# Side-chain replacements in an antibody Fv against a DUF721 domain

The target is a DUF721 domain-containing protein from a Bacteroidota bacterium: MMKRSNDRHMSEAVKEMLRNLGLEQKLLQVKLINSWEKVMGKTVANRTTDLLVSDKKLFVSLSSASLRQELFSVRNEICEKLNQEVGEDVISEVIFR

The starting Fv, numbered sequentially along each chain: VH: EVQLVESGGGLVQPGGSLRLSCAASGFTIIDYFMHWVRQAPGKGLEWVGWINAEVDKTDYADSVKGRFTISADTSKNTAYLQMNSLRAEDTAVYYCAREEGYLDYWGQGTLVTVSS VL: DIQMTQSPSSLSASVGDRVTITCRASQDIFKFLAWYQQKPGKAPKLLIYSASNLASGVPSRFSGSGSGTDFTLTISSLQPEDFATYYCQQYFDSPWTFGQGTKVEIK

Co-folded model of the target and the binder:
């Protein structure tokens, strides 16, 4: 009869599971961002002004327009190498700005 | 027209010091990484280091780390290479170069000879 | 450090010959590879960036190819002004490193 009480407990368990999945996604995003220098080298890292993950996209801000164009030409390989380094498909594309 | 002019090379004794200048025109050095590259007589090219004058950050090859300092004076649009504790193996033509992702413009070079 | 190995270290060729110079990186550098030409007493001059892009004002007889670790500079028909030393250089990781050079001489 107290189906409402059981429904509330299931709702709280579902909320906690979703919170934990959200925390895991954020941790994976941080790991991916922290892998940037390892994957792309010090030259690119020293010319990177910002990194942000949003909607499975990595947004990369660069201080050089020439470097931006060079990285754009290999953007799919960058995406693959970053996901490989993390061990999960964290991002689906890389956006240069 | 982009130009880079190195100066300050000369003869110096081992253990001595020398300061090279790289005067830039046709662009503003604060907007670019500036590099030093050297070439010993009859030898290949060796990267020395770079400066990002906007954030005052530098990096150096291990062979010169701790002895050489790269700096910039943005008001004079000039980069500098301060060389201390010079050794015979530092004898080379020293070039400065601008980075547009790669080294697109080079100066004519200035010769440093380290000899007793 | 990323080592850059050029081959050959020197070659002799005639005007009109096709010349090929190779460069191998000790690890993956994507396409972050430049080629320079240097004549005696002069500064290096950029020929190729990003492995295959011609720098401004460089004749179309020069071409570059490769990605990862293996790269090639080709001069399709050697001209008298092309007798020089050629260097490859990686700009992927610090320290930036050059190949030992390839001297192209008249036969």
């Amino acid at each position: 009869m107290m189906k409402r009480s059981n429904d509330r407990h299931m709702s709280e368990a579902v909320k906690e599971m979703l919170r934990n999945l959200g925390l895991e996604q954020k941790l994976l995003q941080v790991k991916l961002i922290n892998s940037w220098e390892k994957v792309m080298g010090k030259t690119v890292a020293n010319r990177t002004t910002d990194l942000l993950v949003s909607d499975k996209k990595l947004f990369v801000s660069l201080s050089s327009a020439s470097l931006r164009q060079e990285l754009f030409s290999v953007r799919n390989e960058i995406c693959e190498k970053l996901n490989q380094e993390v061990g999960e498909d964290v991002i689906s594309e890389v956006i240069f700005r | 027209e982009v130009q880079l002019v190195e100066s300050g090379g000369g003869l110096v004794q081992p253990g001595g010091s020398l300061r090279l200048s790289c005067a830039a025109s046709g662009f503003t050095i604060i907007d670019y990484f500036m590099h030093w590259v050297r070439q010993a007589p009859g030898k290949g090219l060796e990267w020395v280091g770079w400066i990002n004058a906007e954030v005052d950050k530098t990096d150096y090859a291990d062979s010169v780390k701790g002895r050489f300092t790269i700096s910039a004076d943005t008001s004079k649009n000039t980069a500098y290479l301060q060389m201390n504790s010079l050794r015979a193996e530092d004898t080379a033509v020293y070039y400065c170069a601008r980075e547009e992702g790669y080294l697109d413009y080079w100066g004519q070079g200035t010769l440093v000879t380290v000899s007793s | 450090d990323i080592q850059m190995t050029q081959s050959p270290s020197s070659l002799s060729a005639s005007v009109g010959d096709r010349v090929t110079i190779t460069c191998r990186a000790s690890q993956d550098i994507f396409k972050f590879l430049a080629w320079y030409q240097q004549k005696p007493g002069k500064a290096p001059k950029l020929l190729i960036y990003s492995a295959s892009n011609l720098a401004s004002g460089v004749p179309s007889r020069f071409s570059g190819s490769g990605s990862g670790t293996d790269f090639t500079l080709t001069i399709s028909s050697l001209q008298p002004e092309d007798f020089a030393t050629y260097y490859c250089q990686q700009y992927f990781d610090s320290p930036w490193t050059f190949g030992q050079g390839t001297k192209v001489e008249i036969k």

All structures and binding outcomes here are computed predictions, with no affinity measurements behind them.

## Step 1. Light-chain F32Y

Light-chain Phe32, in CDR-L1, rests against the target's Val44 and Leu71. Judged against the starting design, our first reference, the F32Y variant's predicted hold is neither firmer nor looser. Tyrosine keeps the same hydrophobic contacts, so its hydroxyl seems to add little. Phe32 stays.

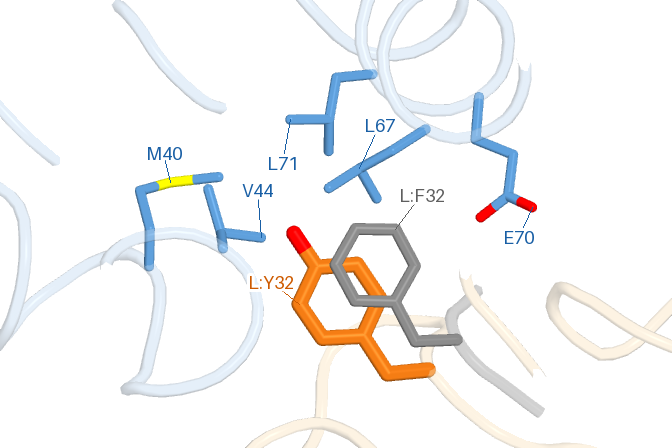
Light-chain F32Y near Met40, Val44, Leu67, Glu70 and Leu71, with the old side chain gray, the new one orange and target residues blue. Each close-up shows one of several predicted models, with close polar atoms joined by dashes; the discussion ignores those that don't recur across predictions.

## Step 2. Heavy-chain E99D + light-chain S94T

Heavy-chain Glu99 (CDR-H3) forms a salt bridge with target Arg47, and light-chain Ser94 (CDR-L3) lies against target Lys42. Consider E99D + S94T, which tends to improve predicted binding. The shorter Asp99 keeps the bridge, Thr94 only grazes Lys42, and heavy-chain Glu100 stops packing against target Ser66. These contacts explain neither the gain nor which replacement supplies it. Both enter the reference.

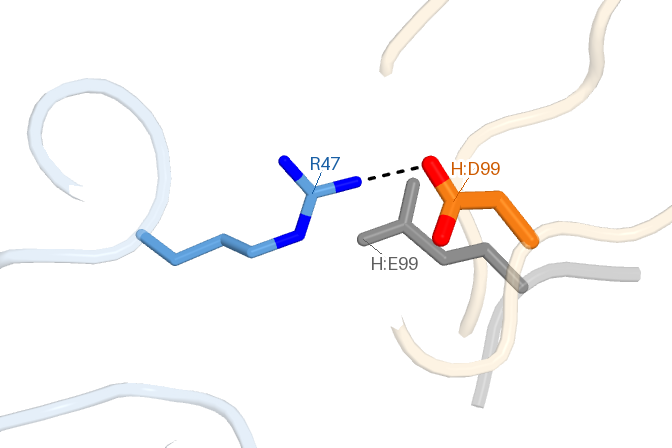
Heavy-chain E99D beside target Arg47.

## Step 3. Heavy-chain K57G

Heavy-chain Lys57 (CDR-H2) hydrogen-bonds to target Asn46 in the starting design but has no lasting contact in the reference. Relative to that reference, K57G strengthens the modelled association.

Glycine makes no steady contact either, but heavy-chain Asp59 gains a salt bridge with target Lys42. Light-chain Thr94 settles against that lysine, and light-chain Ser50 hydrogen-bonds to target Glu70. Removing a positive charge may free Asp59 to pair with the target. K57G is carried forward.

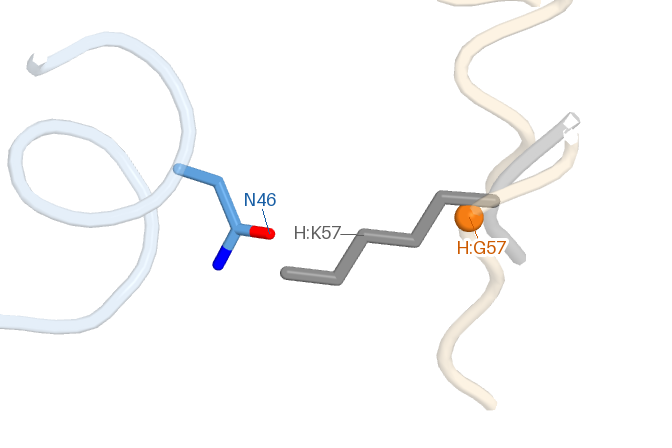
Heavy-chain K57G near target Asn46.

## Step 4. Heavy-chain D99Y

Heavy-chain Asp99 pairs with Arg47, on a target helix. The D99Y variant is predicted to engage the target far less strongly than the reference does. No reliable bound arrangement emerges, probably because tyrosine removes the complementary charge and adds bulk. Asp99 stays.

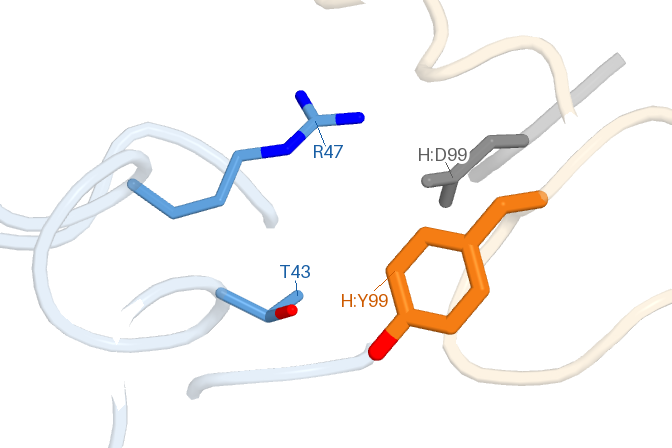
Heavy-chain D99Y with target Thr43 and Arg47.

## Step 5. Heavy-chain F33G + light-chain F30Y

Heavy-chain Phe33 (CDR-H1) covers target Asn46 and Arg47, while light-chain Phe30 (CDR-L1) touches target Met40, Val74, Glu77 and Lys81. Under F33G + F30Y, predicted affinity moves sharply downward, and the complex cannot be modelled with confidence. Glycine may leave a cavity, or the new hydroxyl may fit poorly; the effects cannot be separated. Both phenylalanines stay.

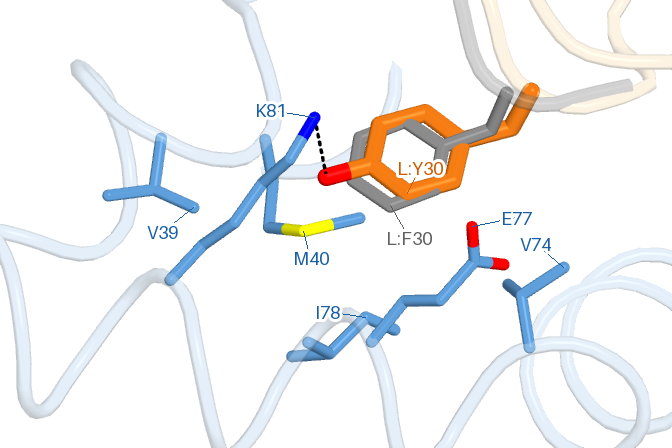
Light-chain F30Y among target Val39, Met40, Val74, Glu77, Ile78 and Lys81.

## Step 6. Heavy-chain D99S + light-chain Y91R

Heavy-chain Asp99 bridges to target Arg47. Light-chain Tyr91 (CDR-L3) hydrogen-bonds to target Glu70 and makes a backbone hydrogen bond with target Thr43. The computed verdict on D99S + Y91R is greatly reduced binding, with no dependable placement of the Fv. Arginine could in principle pair with Glu70, but serine gives up the charge facing Arg47. Either replacement may be responsible, and neither is kept.

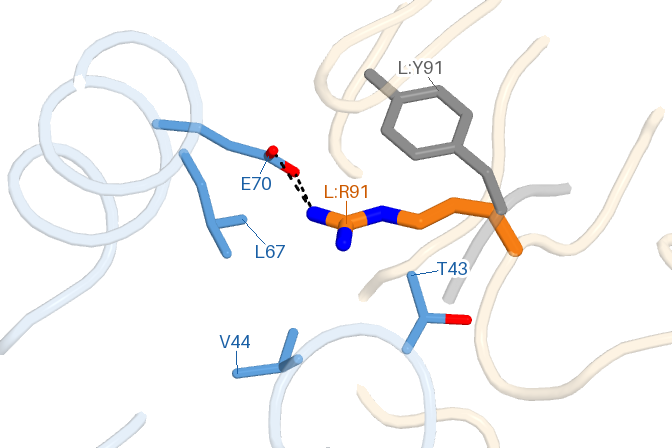
Light-chain Y91R with target Thr43, Val44, Leu67 and Glu70.

## Step 7. Heavy-chain D99W

Tryptophan now replaces heavy-chain Asp99, the partner of target Arg47. Against the reference, the D99W variant's predicted hold is much looser, and its binding geometry is uncertain. An indole can stack with arginine, but here it apparently cannot stand in for a small carboxylate. The reference stands.

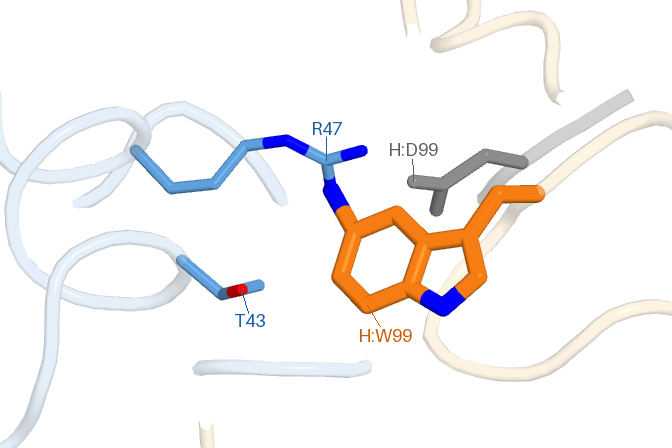
Heavy-chain D99W with target Thr43 and Arg47.

## Step 8. Heavy-chain D59E

Heavy-chain Asp59 (CDR-H2) forms a salt bridge with target Lys42. Consider D59E, which tends to worsen modelled binding. The bridge survives, so the contacts alone do not explain the loss; the longer, more flexible glutamate may pair less comfortably. Asp59 is retained.

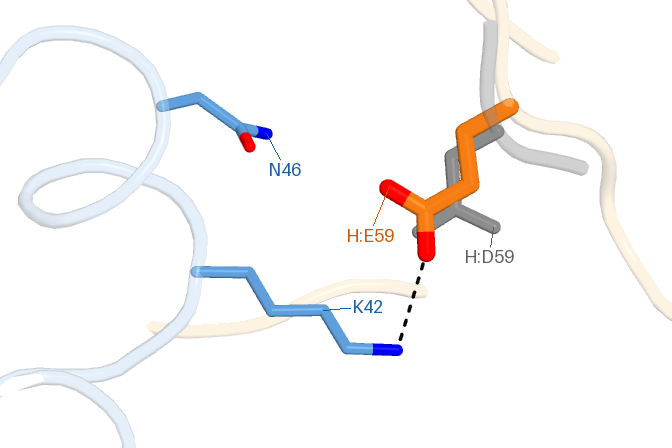
Heavy-chain D59E near target Lys42 and Asn46.

## Step 9. Heavy-chain D99F

This replacement puts a nonpolar ring in place of heavy-chain Asp99, opposite target Arg47. Relative to the reference, D99F greatly weakens the predicted association, leaving no trustworthy model of the complex. All three aromatics fare alike, suggesting that lost charge, added bulk or both matter more than ring type. Asp99 remains.

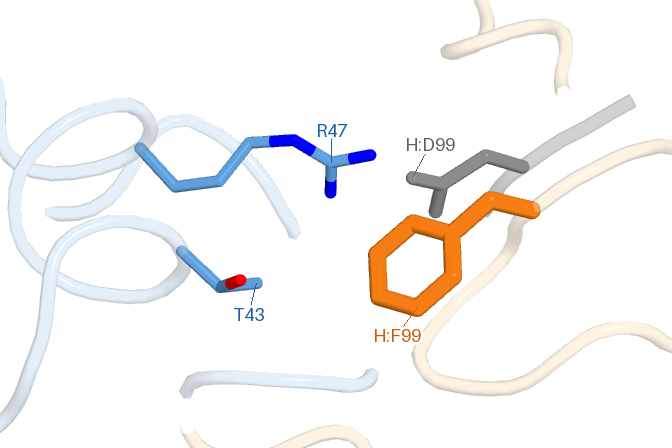
Heavy-chain D99F with target Thr43 and Arg47.

## Step 10. Heavy-chain W50E + light-chain T94E

Heavy-chain Trp50 (CDR-H2) lies across target Lys42, Thr43 and Asn46, and light-chain Thr94 also touches Lys42. The W50E + T94E variant is expected to engage the target less strongly than the reference.

Both glutamates hydrogen-bond to Asn46, Glu50 bridges to target Arg47, and Glu94 still meets Lys42. However, heavy-chain Phe33 loses its packing with Asn46, as light-chain Asp93 does with Lys42, and light-chain Phe92 loses its backbone-to-backbone bond with Thr43. The new polar contacts seem not to repay the lost fit. Neither replacement is kept.

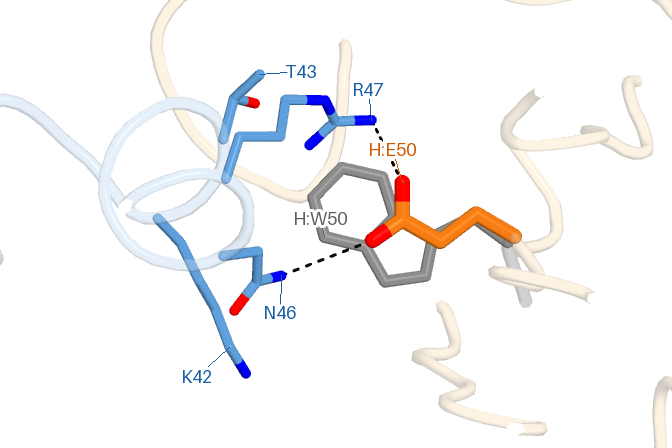
Heavy-chain W50E with target Lys42, Thr43, Asn46 and Arg47.

## Step 11. Heavy-chain F33W

Heavy-chain Phe33 sits against target Asn46 and Arg47. Under F33W, computed affinity moves downward. Tryptophan touches the same residues, but light-chain Ser50 loses its hydrogen bond to target Glu70, so the larger ring may shift how the Fv sits. Phe33 stays.

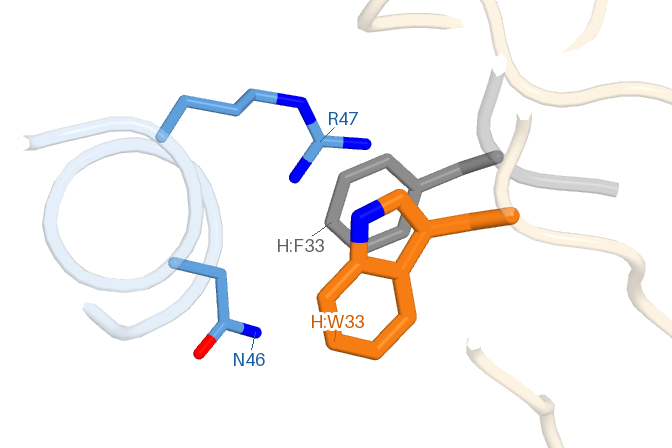
Heavy-chain F33W beside target Asn46 and Arg47.

## Step 12. Heavy-chain E100N + light-chain W96F

Heavy-chain Glu100 (CDR-H3) makes a backbone hydrogen bond with target Ser66. Light-chain Trp96 (CDR-L3) presses against target Thr43 and hydrogen-bonds to it. The predicted verdict on E100N + W96F is essentially unchanged binding.

Asn100 has no steady contact, and Phe96, lacking the indole NH, only brushes Thr43. Light-chain Phe92 also loses a backbone bond to Thr43, while light-chain Asp28 gains packing with target Lys81. The losses appear minor or offset. The reference stands.

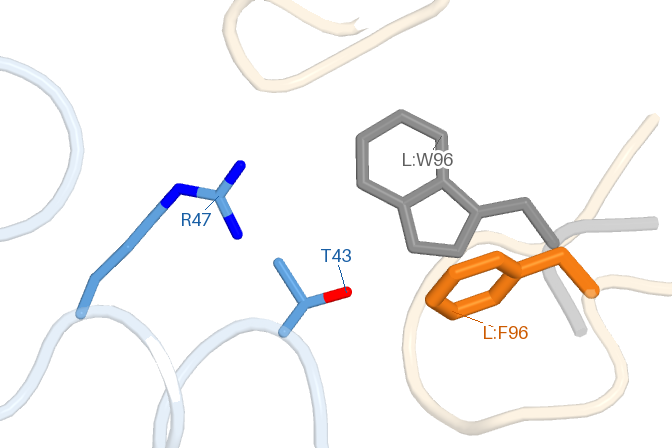
Light-chain W96F with target Thr43 and Arg47.

## Step 13. Heavy-chain D59T + light-chain T94I

Both positions face target Lys42, heavy-chain Asp59 through a salt bridge and light-chain Thr94 through packing. Judged against the reference, the D59T + T94I variant's modelled hold is far looser. Ile94 still touches the lysine, but Thr59 has no lasting contact. Less polar surroundings may suit Lys42 poorly, though neither replacement is tested alone. Both are discarded.

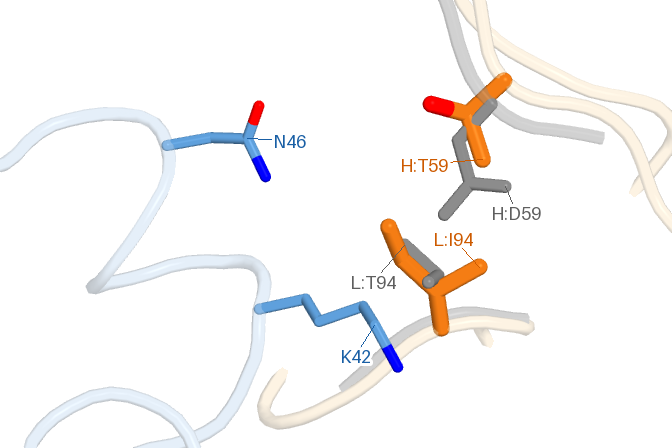
Light-chain T94I and heavy-chain D59T near target Lys42 and Asn46.

## Step 14. Heavy-chain E100N

Heavy-chain Glu100, with its backbone hydrogen bond to target Ser66, now changes by itself. Consider E100N, which tends to leave predicted binding alone. The bond persists, suggesting that it does not need the acid. Heavy-chain Trp50 gains contact with target Arg47, while heavy-chain Asp59 loses its bridge to target Lys42, a caution against blaming step 13 on that bridge alone. Glu100 stays.

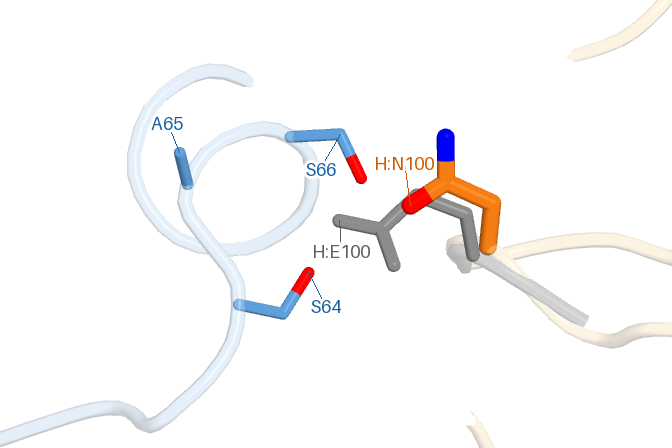
Heavy-chain E100N near target Ser64, Ala65 and Ser66.

## Step 15. Light-chain F30L + Y91H

Light-chain Phe30 touches target Met40, Val74, Glu77 and Lys81, and light-chain Tyr91 hydrogen-bonds to target Thr43 and Glu70. Relative to the reference, F30L + Y91H weakens the computed association. Leu30 misses Val74, which light-chain Lys31 now touches, and His91 keeps only the backbone bond to Thr43. Shorter reach at either position could explain the decline. Neither replacement is adopted.

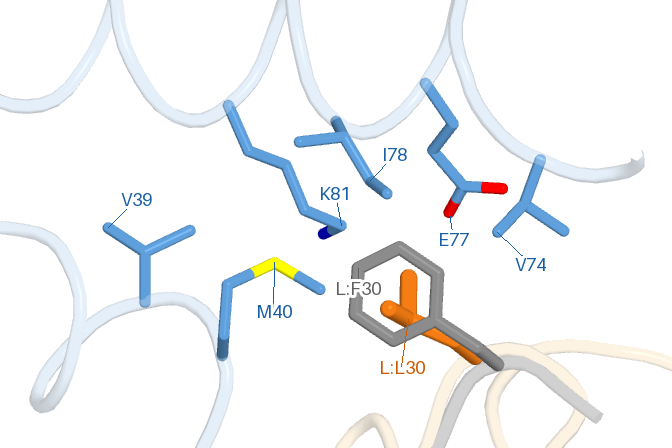
Light-chain F30L among target Val39, Met40, Val74, Glu77, Ile78 and Lys81.

## Step 16. Heavy-chain E100Y

Tyrosine replaces heavy-chain Glu100, whose contact is the backbone hydrogen bond with target Ser66. The E100Y variant is predicted to engage the target about as strongly as the reference. Tyr100 merely skims Ser66. With acid, amide and aromatic all tolerated, this side chain seems to contribute little. The reference is unchanged.

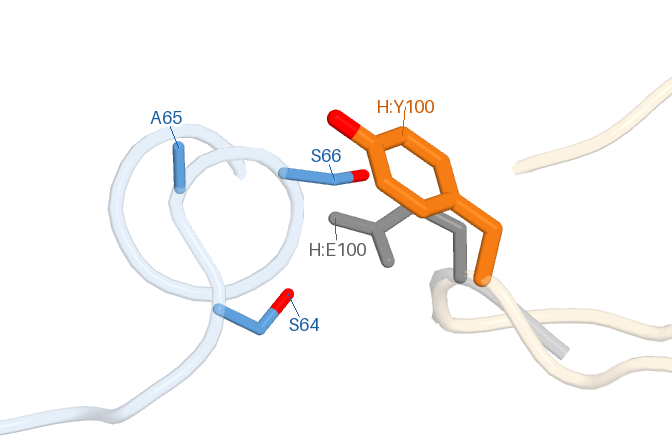
Heavy-chain E100Y near target Ser64, Ala65 and Ser66.

## Step 17. Heavy-chain G101L

Heavy-chain Gly101, in CDR-H3, has no consistent contact with the target. Under G101L, predicted affinity moves upward. Leucine nestles against Ser66, Leu67 and Glu70 on a target helix, probably filling vacant space and burying nonpolar surface. G101L joins the reference.

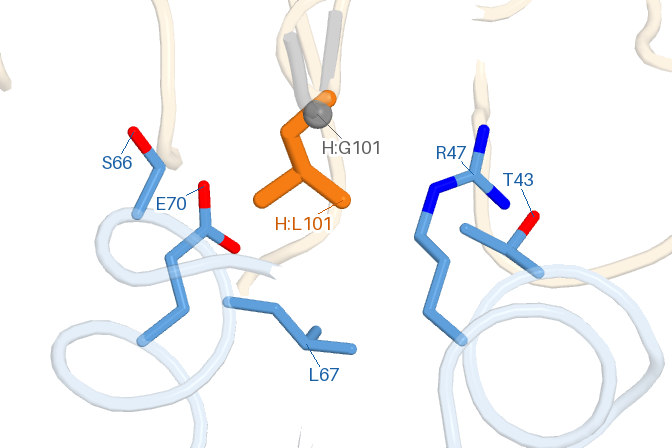
Heavy-chain G101L with target Thr43, Arg47, Ser66, Leu67 and Glu70.

## The resulting design

The best design combines heavy-chain K57G + E99D + G101L with light-chain S94T. It is predicted to bind far better than the starting Fv, through a confidently modelled interface.

Its sequence is: VH: EVQLVESGGGLVQPGGSLRLSCAASGFTIIDYFMHWVRQAPGKGLEWVGWINAEVDGTDYADSVKGRFTISADTSKNTAYLQMNSLRAEDTAVYYCARDELYLDYWGQGTLVTVSS VL: DIQMTQSPSSLSASVGDRVTITCRASQDIFKFLAWYQQKPGKAPKLLIYSASNLASGVPSRFSGSGSGTDFTLTISSLQPEDFATYYCQQYFDTPWTFGQGTKVEIK

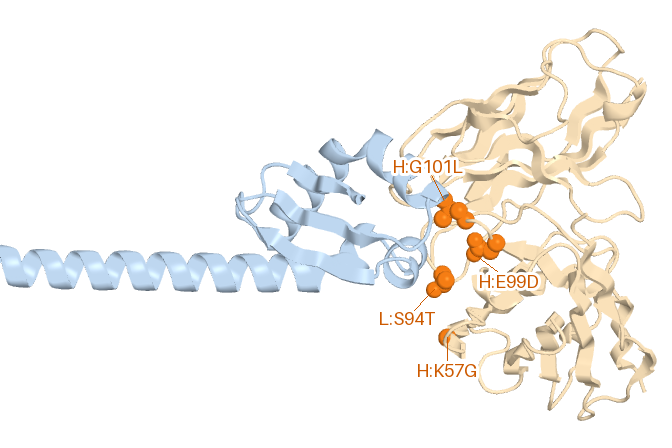
The final complex, with the target pale blue, the binder pale orange and side chains that differ from the start as orange spheres.

## What this target wants from a binder

The predictions favor short acids opposite the target's basic residues: aspartate at heavy-chain 99 for Arg47 and at heavy-chain 59 for Lys42. Nearby, they prefer glycine to lysine at heavy-chain 57.

They also favor close packing along the target's helices. Heavy-chain Phe33 and Trp50 together cover Thr43, Asn46 and Arg47, and heavy-chain Leu101 reaches Ser66, Leu67 and Glu70. Light-chain Phe30 meets the patch around Met40, Val74 and Ile78, while phenylalanine or tyrosine at light-chain 32 covers Val44 and Leu71. Light-chain Tyr91 and Phe92 hydrogen-bond to Thr43, with Tyr91 and light-chain Ser50 also bonding to Glu70. Support for Trp50, Phe30 and Tyr91 comes from paired replacements, and Phe92 is untested. Heavy-chain 100 tolerates varied side chains.

The predictions argue against aromatics at heavy-chain 99, a longer acid at heavy-chain 59 and a larger ring at heavy-chain 33. They also disfavor making the surroundings of target Lys42 less polar, or trading established packing for extra charges.